Mutating a nanobody against phosphate import ATP-binding protein PstB 1

Target, PstB 1: MAKRLDLTDVNIYYGSFHAVADVSLAILPRSVTAFIGPSGCGKTTVLRTLNRMHEVIPGARVEGAVLLDDQDIYAPGIDPVGVRRAIGMVFQRPNPFPAMSIRNNVVAGLKLQGVRNRKVLDDTAESSLRGANLWDEVKDRLDKPGGGLSGGQQQRLCIARAIAVQPDVLLMDEPCSSLDPISTMAIEDLISELKQQYTIVIVTHNMQQAARVSDQTAFFNLEAVGKPGRLVEIASTEKIFSNPNQKATEDYISGRFG

Starting nanobody, numbered sequentially along the chain: QVQLVESGGGMVQPGGSLRLSCAASGFTLGYYWMSWVRRAPGKGPEWVSVISNLLGKTSYADSVEGRFTISRDNAKNTLYLQMNSLKPEDTALYYCARVYFGFRLSEIDYWGQGTQVTVSS

Computed backbone of the complex, before any changes:
């Protein structure tokens, strides 16, 4: 649990379009790493290559290496389903299975793996809902549909589902962008707690969120429309927001753009 | 009724080894997150190691990683902590704990009585 990711010379293409060029960085275990940058900079594209989610798009391909500890997740013979189990994803819009009960939402991944023991499933559902800070809110309605929850509760339900299969890494793609401020604070607090067990990567355009929750921040940018996105710099979040090494990072942080 | 009984503590010289055991009764150990927590003199509780339910994924505090190994034997319903290369700062009362989730002290629902480990130079 809480494994390291190492990217070496990563290039990402969608057909003939070179979306991201020459990304090398390390994502440390038991930490939160934020990817920030303007629209079109490639931060979401890089995030999706970390669990091979980009492969659902025809013509998508990756060059370079992405290691989960010592294992290249793009090596020949590696099962993408197994990669996505080890590297979970939380999406911008909450995506619970809306007709499925709260209990069954949480344990859906275990059931697909063939786990059938009701005691095991129920205990895992409680553990995962407690891990997502949702148990006390839903413990009396576990057999009710997940679609009946608020947006903030649905996002925590999706987090409970992601952790129920015991991944090593959690990827979060703007996990609070559709949430009210109270729900956003709850998710940020949860991220800070979960990093004790998981490696967390968050994509956000909310610089205050990156400053509040992350230990490291990677700034992505592009030189011009139609050119590939690139990693400009990565450092401790404190360094990035106080005294970054690159002018482009300083300009972005100072609010020269919105 | 849930019980956790630690054993295997004692006095050891620096660089020595000890193996702690935690006999669990009243529940199936493999269905729960299990943890070792220690309390050094004059300090609060410190997470040492955790093992997850079912898959048995493990994690360690930075201060013990590479030296300590958590494990379980589901057939004996027993949790273990193998402690190698012991240092004076490892001196503490070591507790076995059942946890709802992760390293979280707030998620511990049962504690053992603890077993003393003393590393003296």
């Amino acid at each position: 649990m809480a494994k390291r990711l190492d990217l070496t010379d990563v290039n990402i293409y969608y057909g003939s379009f070179h979306a991201v060029a020459d990304v090398s960085l390390a994502i440390l275990p038991r930490s939160v790493t934020a990817f920030i940058g303007p629209s079109g900079c490639g931060k979401t594209t890089v995030l999706r290559t970390l669990n091979r989610m980009h492969e659902v798009i025809p013509g998508a391909r990756v060059e370079g290496a992405v290691l989960l500890d010592d294992q290249d997740i793009y090596a020949p013979g590696i099962d993408p389903v197994g990669v996505r189990r080890a590297i979970g994803m939380v999406f911008q819009r909450p995506n619970p299975f809306p007709a499925m009960s709260i209990r069954n939402n949480v344990v859906a991944g275990l059931k697909l793996q063939g786990v059938r023991n009701r005691k095991v499933l129920d205990d895992t559902a409680e553990s995962s809902l407690r891990g997502a800070n949702l148990w006390d809110e839903v413990k009396d309605r576990l057999d009710k549909p997940g679609g009946g929850l608020s947006g903030g509760q649905q996002q925590r339900l999706c987090i409970a589902r992601a952790i129920a299969v015991q991944p090593d890494v959690l990827l979060m793609d703007e996990p609070c962008s559709s949430l009210d401020p109270i729900s956003t604070m709850a998710i940020e607090d949860l991220i800070s707690e979960l990093k004790q067990q998981y490696t967390i990567v968050i994509v956000t355009h909310n610089m205050q969120q990156a400053a509040r929750v992350s230990d490291q921040t990677a700034f992505f940018n592009l030189e011009a429309v139609g050119k590939p996105g690139r990693l400009v710099e990565i450092a401790s979040t404190e360094k990035i927001f106080s005294n970054p090494n690159q002018k482009a990072t300083e300009d972005y942080i100072s609010g020269r753009f919105g | 009724q849930v019980q956790l009984v630690e054993s295997g503590g004692g006095m050891v010289q620096p660089g020595g080894s000890l193996r702690l055991s935690c006999a669990a009764s009243g529940f199936t150990l493999g269905y729960y997150w299990m943890s070792w927590v220690r309390r050094a003199p004059g300090k609060g509780p410190e997470w040492v190691s955790v093992i997850s339910n079912l898959l048995g994924k493990t994690s360690y505090a930075d201060s013990v990683e590479g030296r300590f190994t958590i494990s379980r034997d589901n057939a004996k319903n027993t949790l273990y902590l193998q402690m190698n290369s012991l240092k004076p700062e490892d001196t503490a009362l070591y507790y076995c704990a059942r946890v709802y989730f992760g390293f979280r002290l707030s998620e511990i629902d049962y504690w053992g009585q603890g077993t003393q480990v003393t590393v003296s130079s």

Every structure and effect on binding described here is computed, not measured.

1. The first design puts histidine in place of both Asn53 in the nanobody's CDR2 and Tyr100 in CDR3. Asn53 hydrogen-bonds to target Gln166, while Tyr100 lies against target Glu126 and Arg130 and has a backbone hydrogen bond to Ser127. The pair ranks better than the start and is kept. His53 retains the Gln166 bonds and adds one to target Thr124, while His100 gives up only Glu126. The added contact may help, but neither mutation is tested alone.

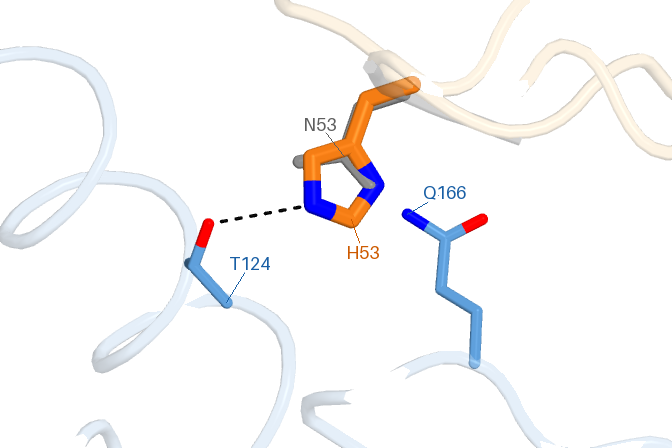
Histidine (orange) in place of Asn53 (gray), with target Thr124 and Gln166 (blue). Throughout, dashed lines are the polar contacts of just the one model drawn; the text follows the consensus of the predictions, so the two can differ.

2. Next comes leucine in place of CDR3 Glu107, which forms a salt bridge with target Arg130. Predicted binding is about the same, and the mutation is set aside. Leucine only grazes Arg130, and nanobody Arg104 loses its bond to that residue's backbone. New packing, of Phe101 on target Ser127 and Arg104 on target Glu193, may compensate.

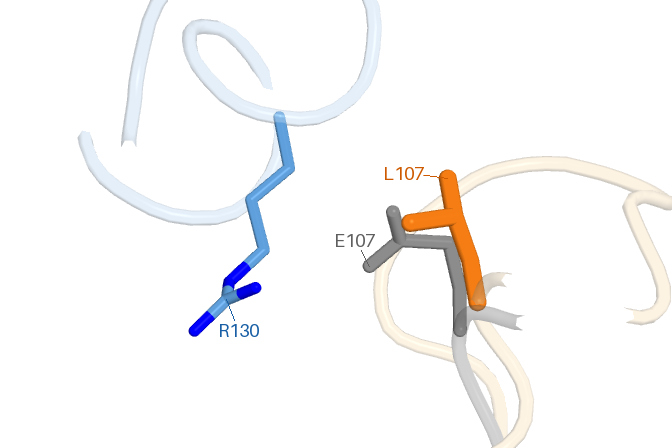
Leucine in place of Glu107, beside target Arg130.

3. Histidine goes in place of CDR2 Leu55, which rests against target Gln166. This ranks far worse than the best design so far and is dropped. No reliable bound arrangement emerges, so the cause is a guess: a flat, polar ring may fit poorly where leucine sits.

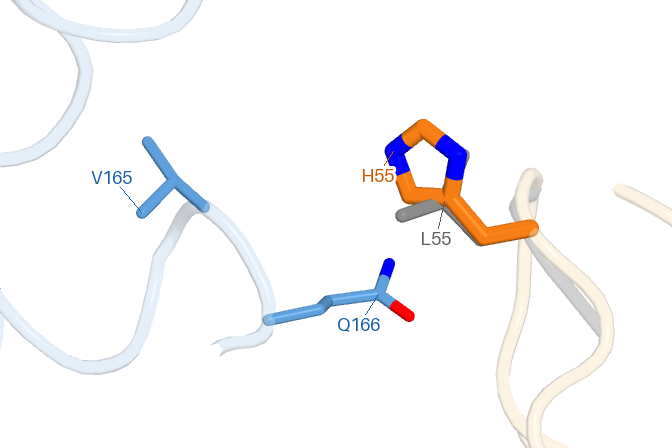
Histidine in place of Leu55, overlaid on the earlier pose with target Val165 and Gln166.

4. This design has glycine in place of CDR3 Phe103, whose ring leans on target Gln196. Predicted affinity rises, making it the best design so far. The Gly103 backbone hydrogen-bonds to target Gln196 and Gln197, and nanobody Ser59 gains a bond to the Gln196 backbone, although His53 loses its bond to target Thr124. Removing the ring probably lets the loop's main chain approach these polar helix residues.

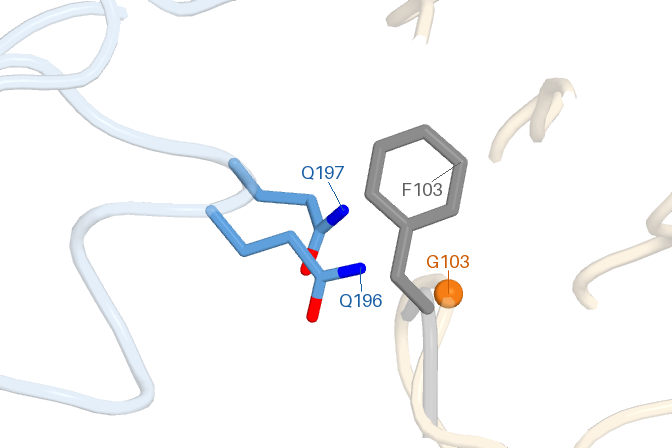
Glycine in place of Phe103, with target Gln196 and Gln197.

5. Serine goes in place of nanobody His53, which touches target Thr124 and hydrogen-bonds to Gln166. Computed binding goes down sharply, so histidine stays. The complex cannot be modelled with confidence, but serine may be too short to engage Gln166 as asparagine and histidine do.

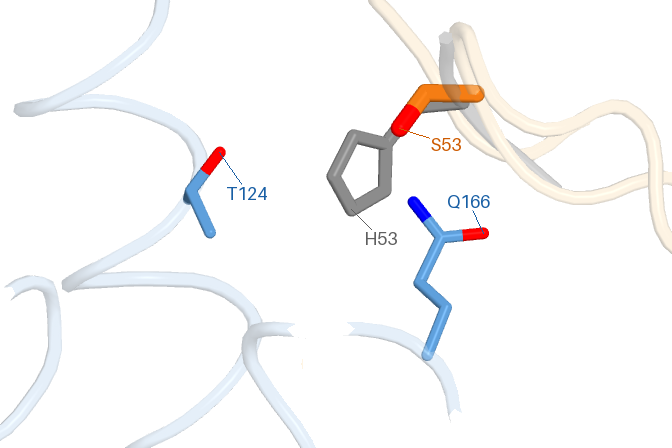
Serine in place of His53, overlaid on the earlier pose with target Thr124 and Gln166.

6. CDR2 takes arginine in place of Ser52, a hydrogen-bond partner of target Gln166, and valine in place of Leu54, which contacts target Val120. The design comes out far behind in the prediction and is discarded. With no dependable structure, either mutation could be responsible: arginine may crowd Gln166, or the shorter valine may miss Val120.

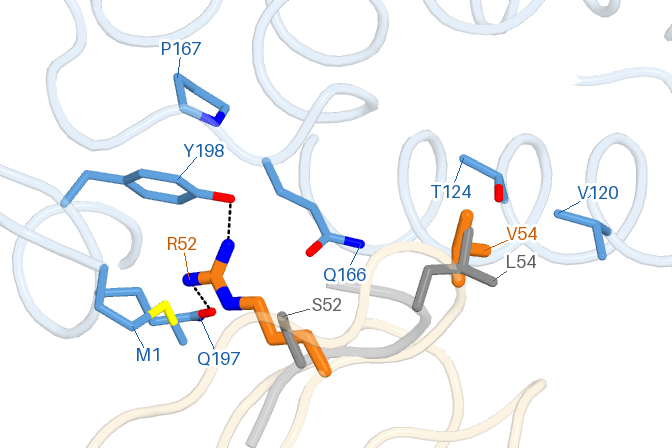
Arginine in place of Ser52 and valine in place of Leu54, near target Val120, Thr124 and Gln166.

7. Asparagine is tried in place of CDR2 Val50, which only brushes target Met1 and Gln197. Predicted binding is much weaker, and valine remains. The variant has no convincing placement, and such light contacts do not explain the loss. Perhaps valine supports the nanobody's own binding face in a way a polar amide cannot.

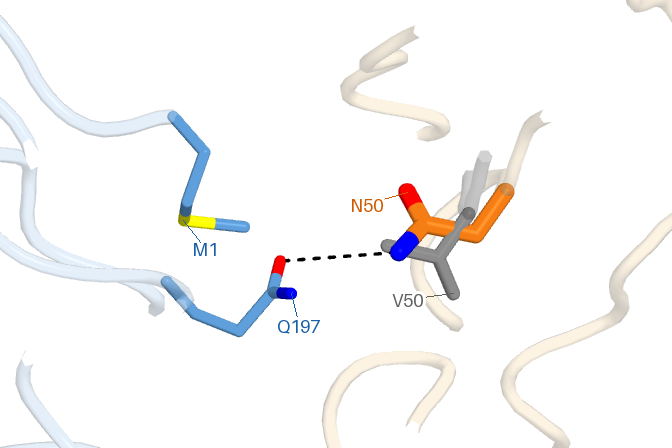
Asparagine in place of Val50, with target Met1 and Gln197.

8. This design combines threonine in place of CDR2 Lys57 with tyrosine in place of CDR3 Arg104. Lys57 touches target Met1, bonds to the Gln166 backbone and pairs with Asp168. Arg104 pairs with target Glu193 and hydrogen-bonds to Asn133 and the backbone of Arg130 and Gly131. Predicted affinity falls steeply, and neither mutation is kept. The binding mode is unresolved, but removing the positive partners of those target acids is a plausible cause.

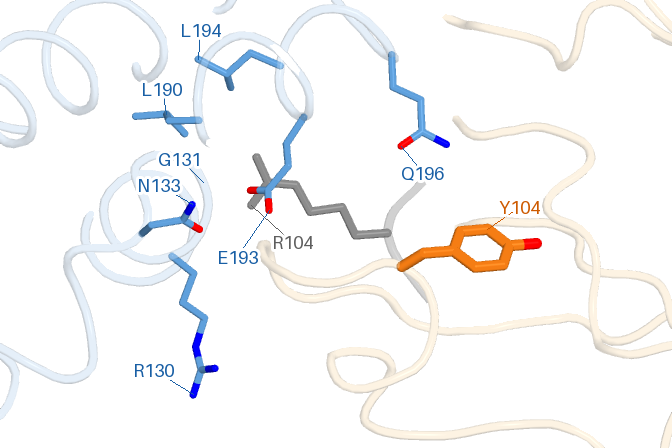
Tyrosine in place of Arg104, overlaid on the earlier pose near target Gly131, Asn133 and Glu193.

9. Phenylalanine goes in place of CDR1 Tyr32, which hydrogen-bonds to target Lys119, along with leucine in place of Glu107, the salt-bridge partner of target Arg130. The combination comes out ahead in the prediction and becomes the best design so far. Phe32 makes no lasting target contact, and Leu107 hardly reaches Arg130. Nanobody Phe101 gains packing on target Ser127, while Arg104 loses its bond to the Arg130 backbone. These contacts do not readily explain the gain, since the leucine caused similar shifts in design 2 without benefit.

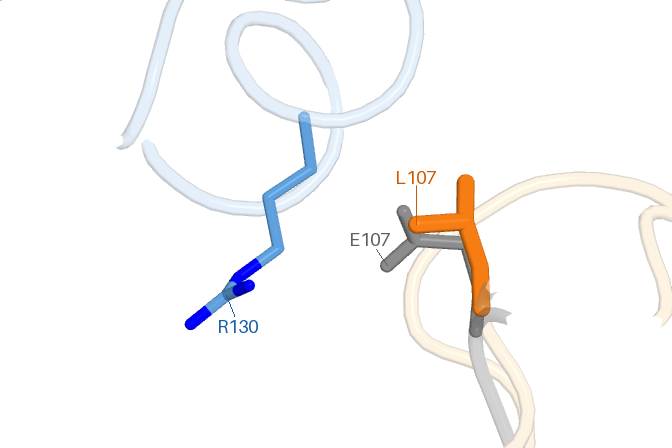
Leucine in place of Glu107, next to target Arg130.

10. Tyrosine returns in place of nanobody Phe32, which has no consistent partner on the target. The ranking is essentially unchanged, so phenylalanine stays. The tyrosine merely skims target Lys119 and Asp123, suggesting that its hydroxyl matters little here and that removing it does not by itself explain design 9.

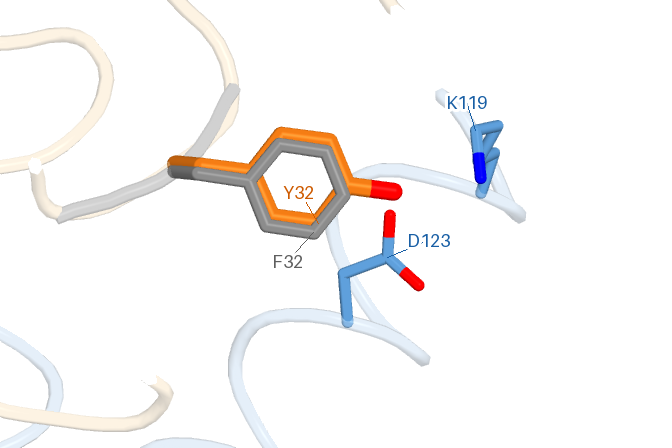
Tyrosine in place of Phe32, with target Lys119 and Asp123.

11. Here the nanobody gets tyrosine in place of Leu55, which lies against target Gln166, and serine in place of Arg104, which engages target Gly131, Asn133 and Glu193. It ranks far worse and is dropped. No trustworthy complex shows which mutation is at fault. Tyrosine may fit badly, as histidine seems to in design 3, and serine lacks arginine's reach and charge.

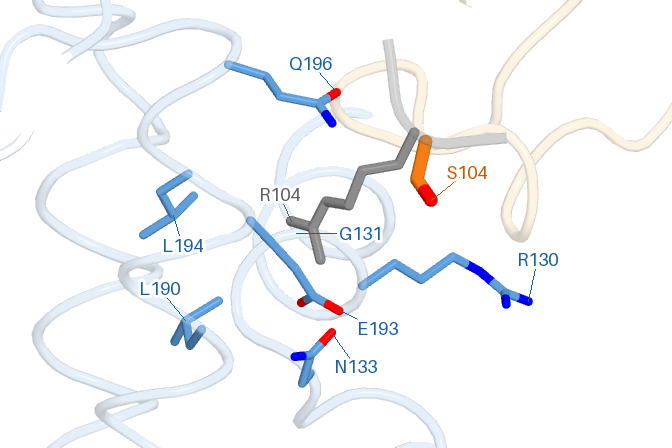
Serine in place of Arg104, overlaid on the earlier pose near target Gly131, Asn133 and Glu193.

12. Proline goes in place of CDR3 Phe101, whose ring nestles among target Ser127, Gly131, Ile163, Leu194 and Tyr198. Computed binding goes far down, and phenylalanine is retained. The new contacts are uncertain, but proline probably leaves this largely hydrophobic patch uncovered and may also distort the loop.

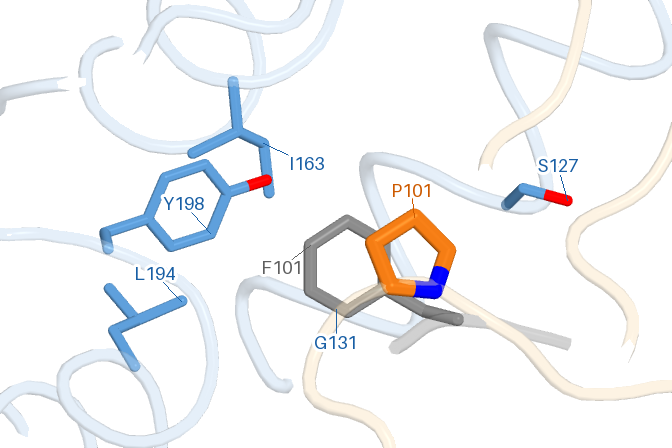
Proline in place of Phe101, among target Ser127, Gly131, Ile163, Leu194 and Tyr198.

13. The next mutation is glutamine in place of nanobody Gly103, whose backbone now hydrogen-bonds to target Gln197. Predicted binding is weaker, so glycine stays. Gln103 lies against target Gln196 and Gln197 and bonds to the latter, but the backbone bond disappears, as does nanobody Val50's packing on Gln197. Like phenylalanine, glutamine may hold the loop away despite making contacts of its own.

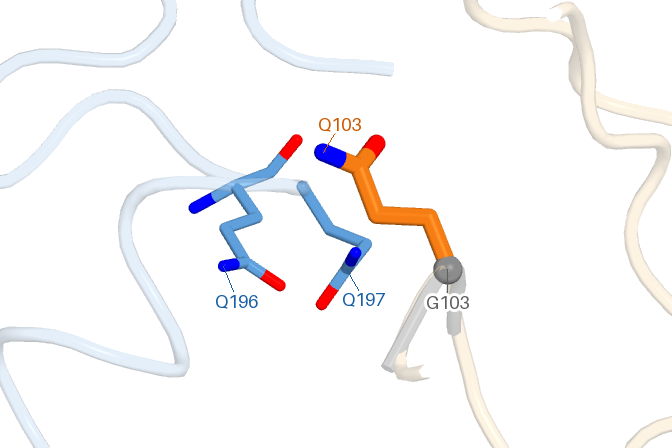
Glutamine in place of Gly103, with target Gln196 and Gln197.

14. Tyrosine in place of nanobody Arg104 is now tried alone, replacing the side chain that bonds to target Gly131 and Asn133 and pairs with Glu193. Predicted affinity falls, and arginine is kept. Tyrosine preserves the bond to the Gly131 backbone and the local packing, but loses the Asn133 bond and the salt bridge. Nanobody Leu54 also leaves target Val120, and Gly103 loses its bond to target Gln197. New packing by nanobody Ser59 and Leu107 apparently cannot make up for these losses.

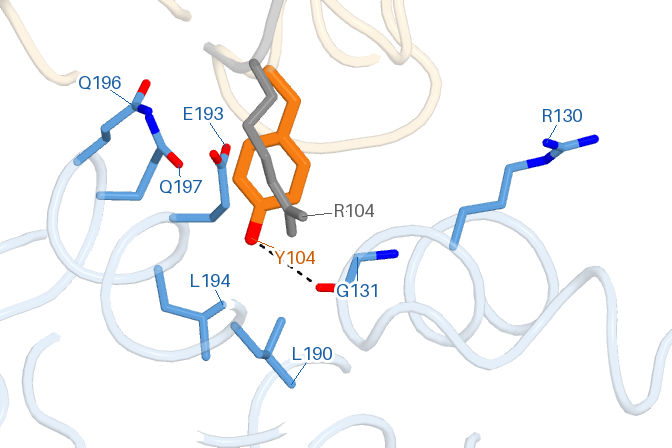
Tyrosine in place of Arg104, near target Arg130, Gly131 and Glu193.

15. Tyrosine goes in place of CDR3 Gly102, which makes only faint contact with target Gln197. The design ranks far worse than the best design so far and is not adopted. Its position on the target is unclear. There may be no room for a ring, or the loop may need backbone angles that glycine adopts most easily.

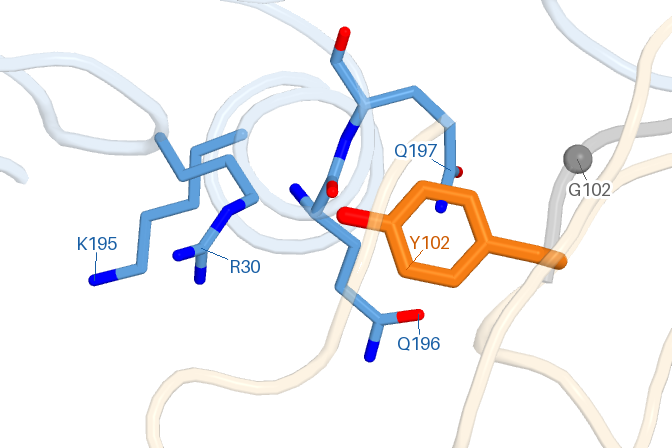
Tyrosine in place of Gly102, overlaid on the earlier pose with target Arg30, Lys195, Gln196 and Gln197.

The best design overall is design 9, which ranks far better than the start and has a confidently predicted interface. It carries phenylalanine in place of Tyr32, histidine in place of Asn53 and Tyr100, glycine in place of Phe103, and leucine in place of Glu107.

Its sequence: QVQLVESGGGMVQPGGSLRLSCAASGFTLGYFWMSWVRRAPGKGPEWVSVISHLLGKTSYADSVEGRFTISRDNAKNTLYLQMNSLKPEDTALYYCARVHFGGRLSLIDYWGQGTQVTVSS

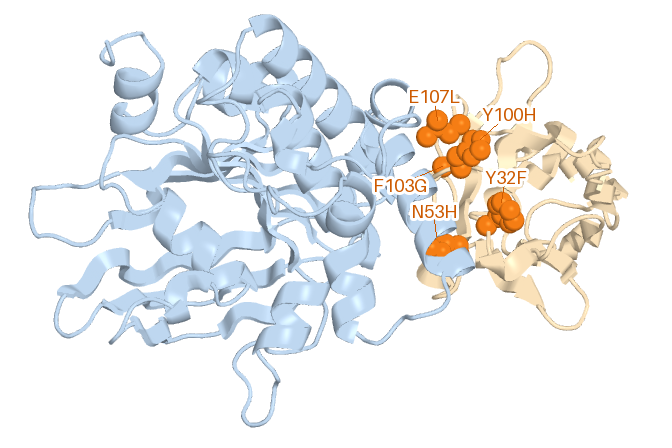
The final complex, with the target pale blue, the nanobody pale orange and the mutated side chains as orange spheres.

Against this target, the predictions favor a CDR3 with an aromatic ring at 101 for the patch around target Ile163, Leu194 and Tyr198, and a long, positive arginine at 104 for target Asn133 and Glu193. Between them they favor glycines at 102 and 103, probably so the backbone can approach target Gln197. Position 32 accepts phenylalanine or tyrosine, and the salt bridge from 107 appears dispensable.

In CDR2, the favored design surrounds target Gln166 with hydrogen bonds from Ser52 and His53 and packing from Leu55. It keeps aliphatic Val50 and Leu54, and Lys57 opposite target Asp168, though positions 52, 54 and 57 are only changed in combinations. The acidic framework residues Asp62 and Glu65, never mutated, pair with target Arg30. The predictions argue against asparagine at 50, serine at 53, rings at 55, proline at 101, bulk at 102 or 103, and giving up the arginine at 104.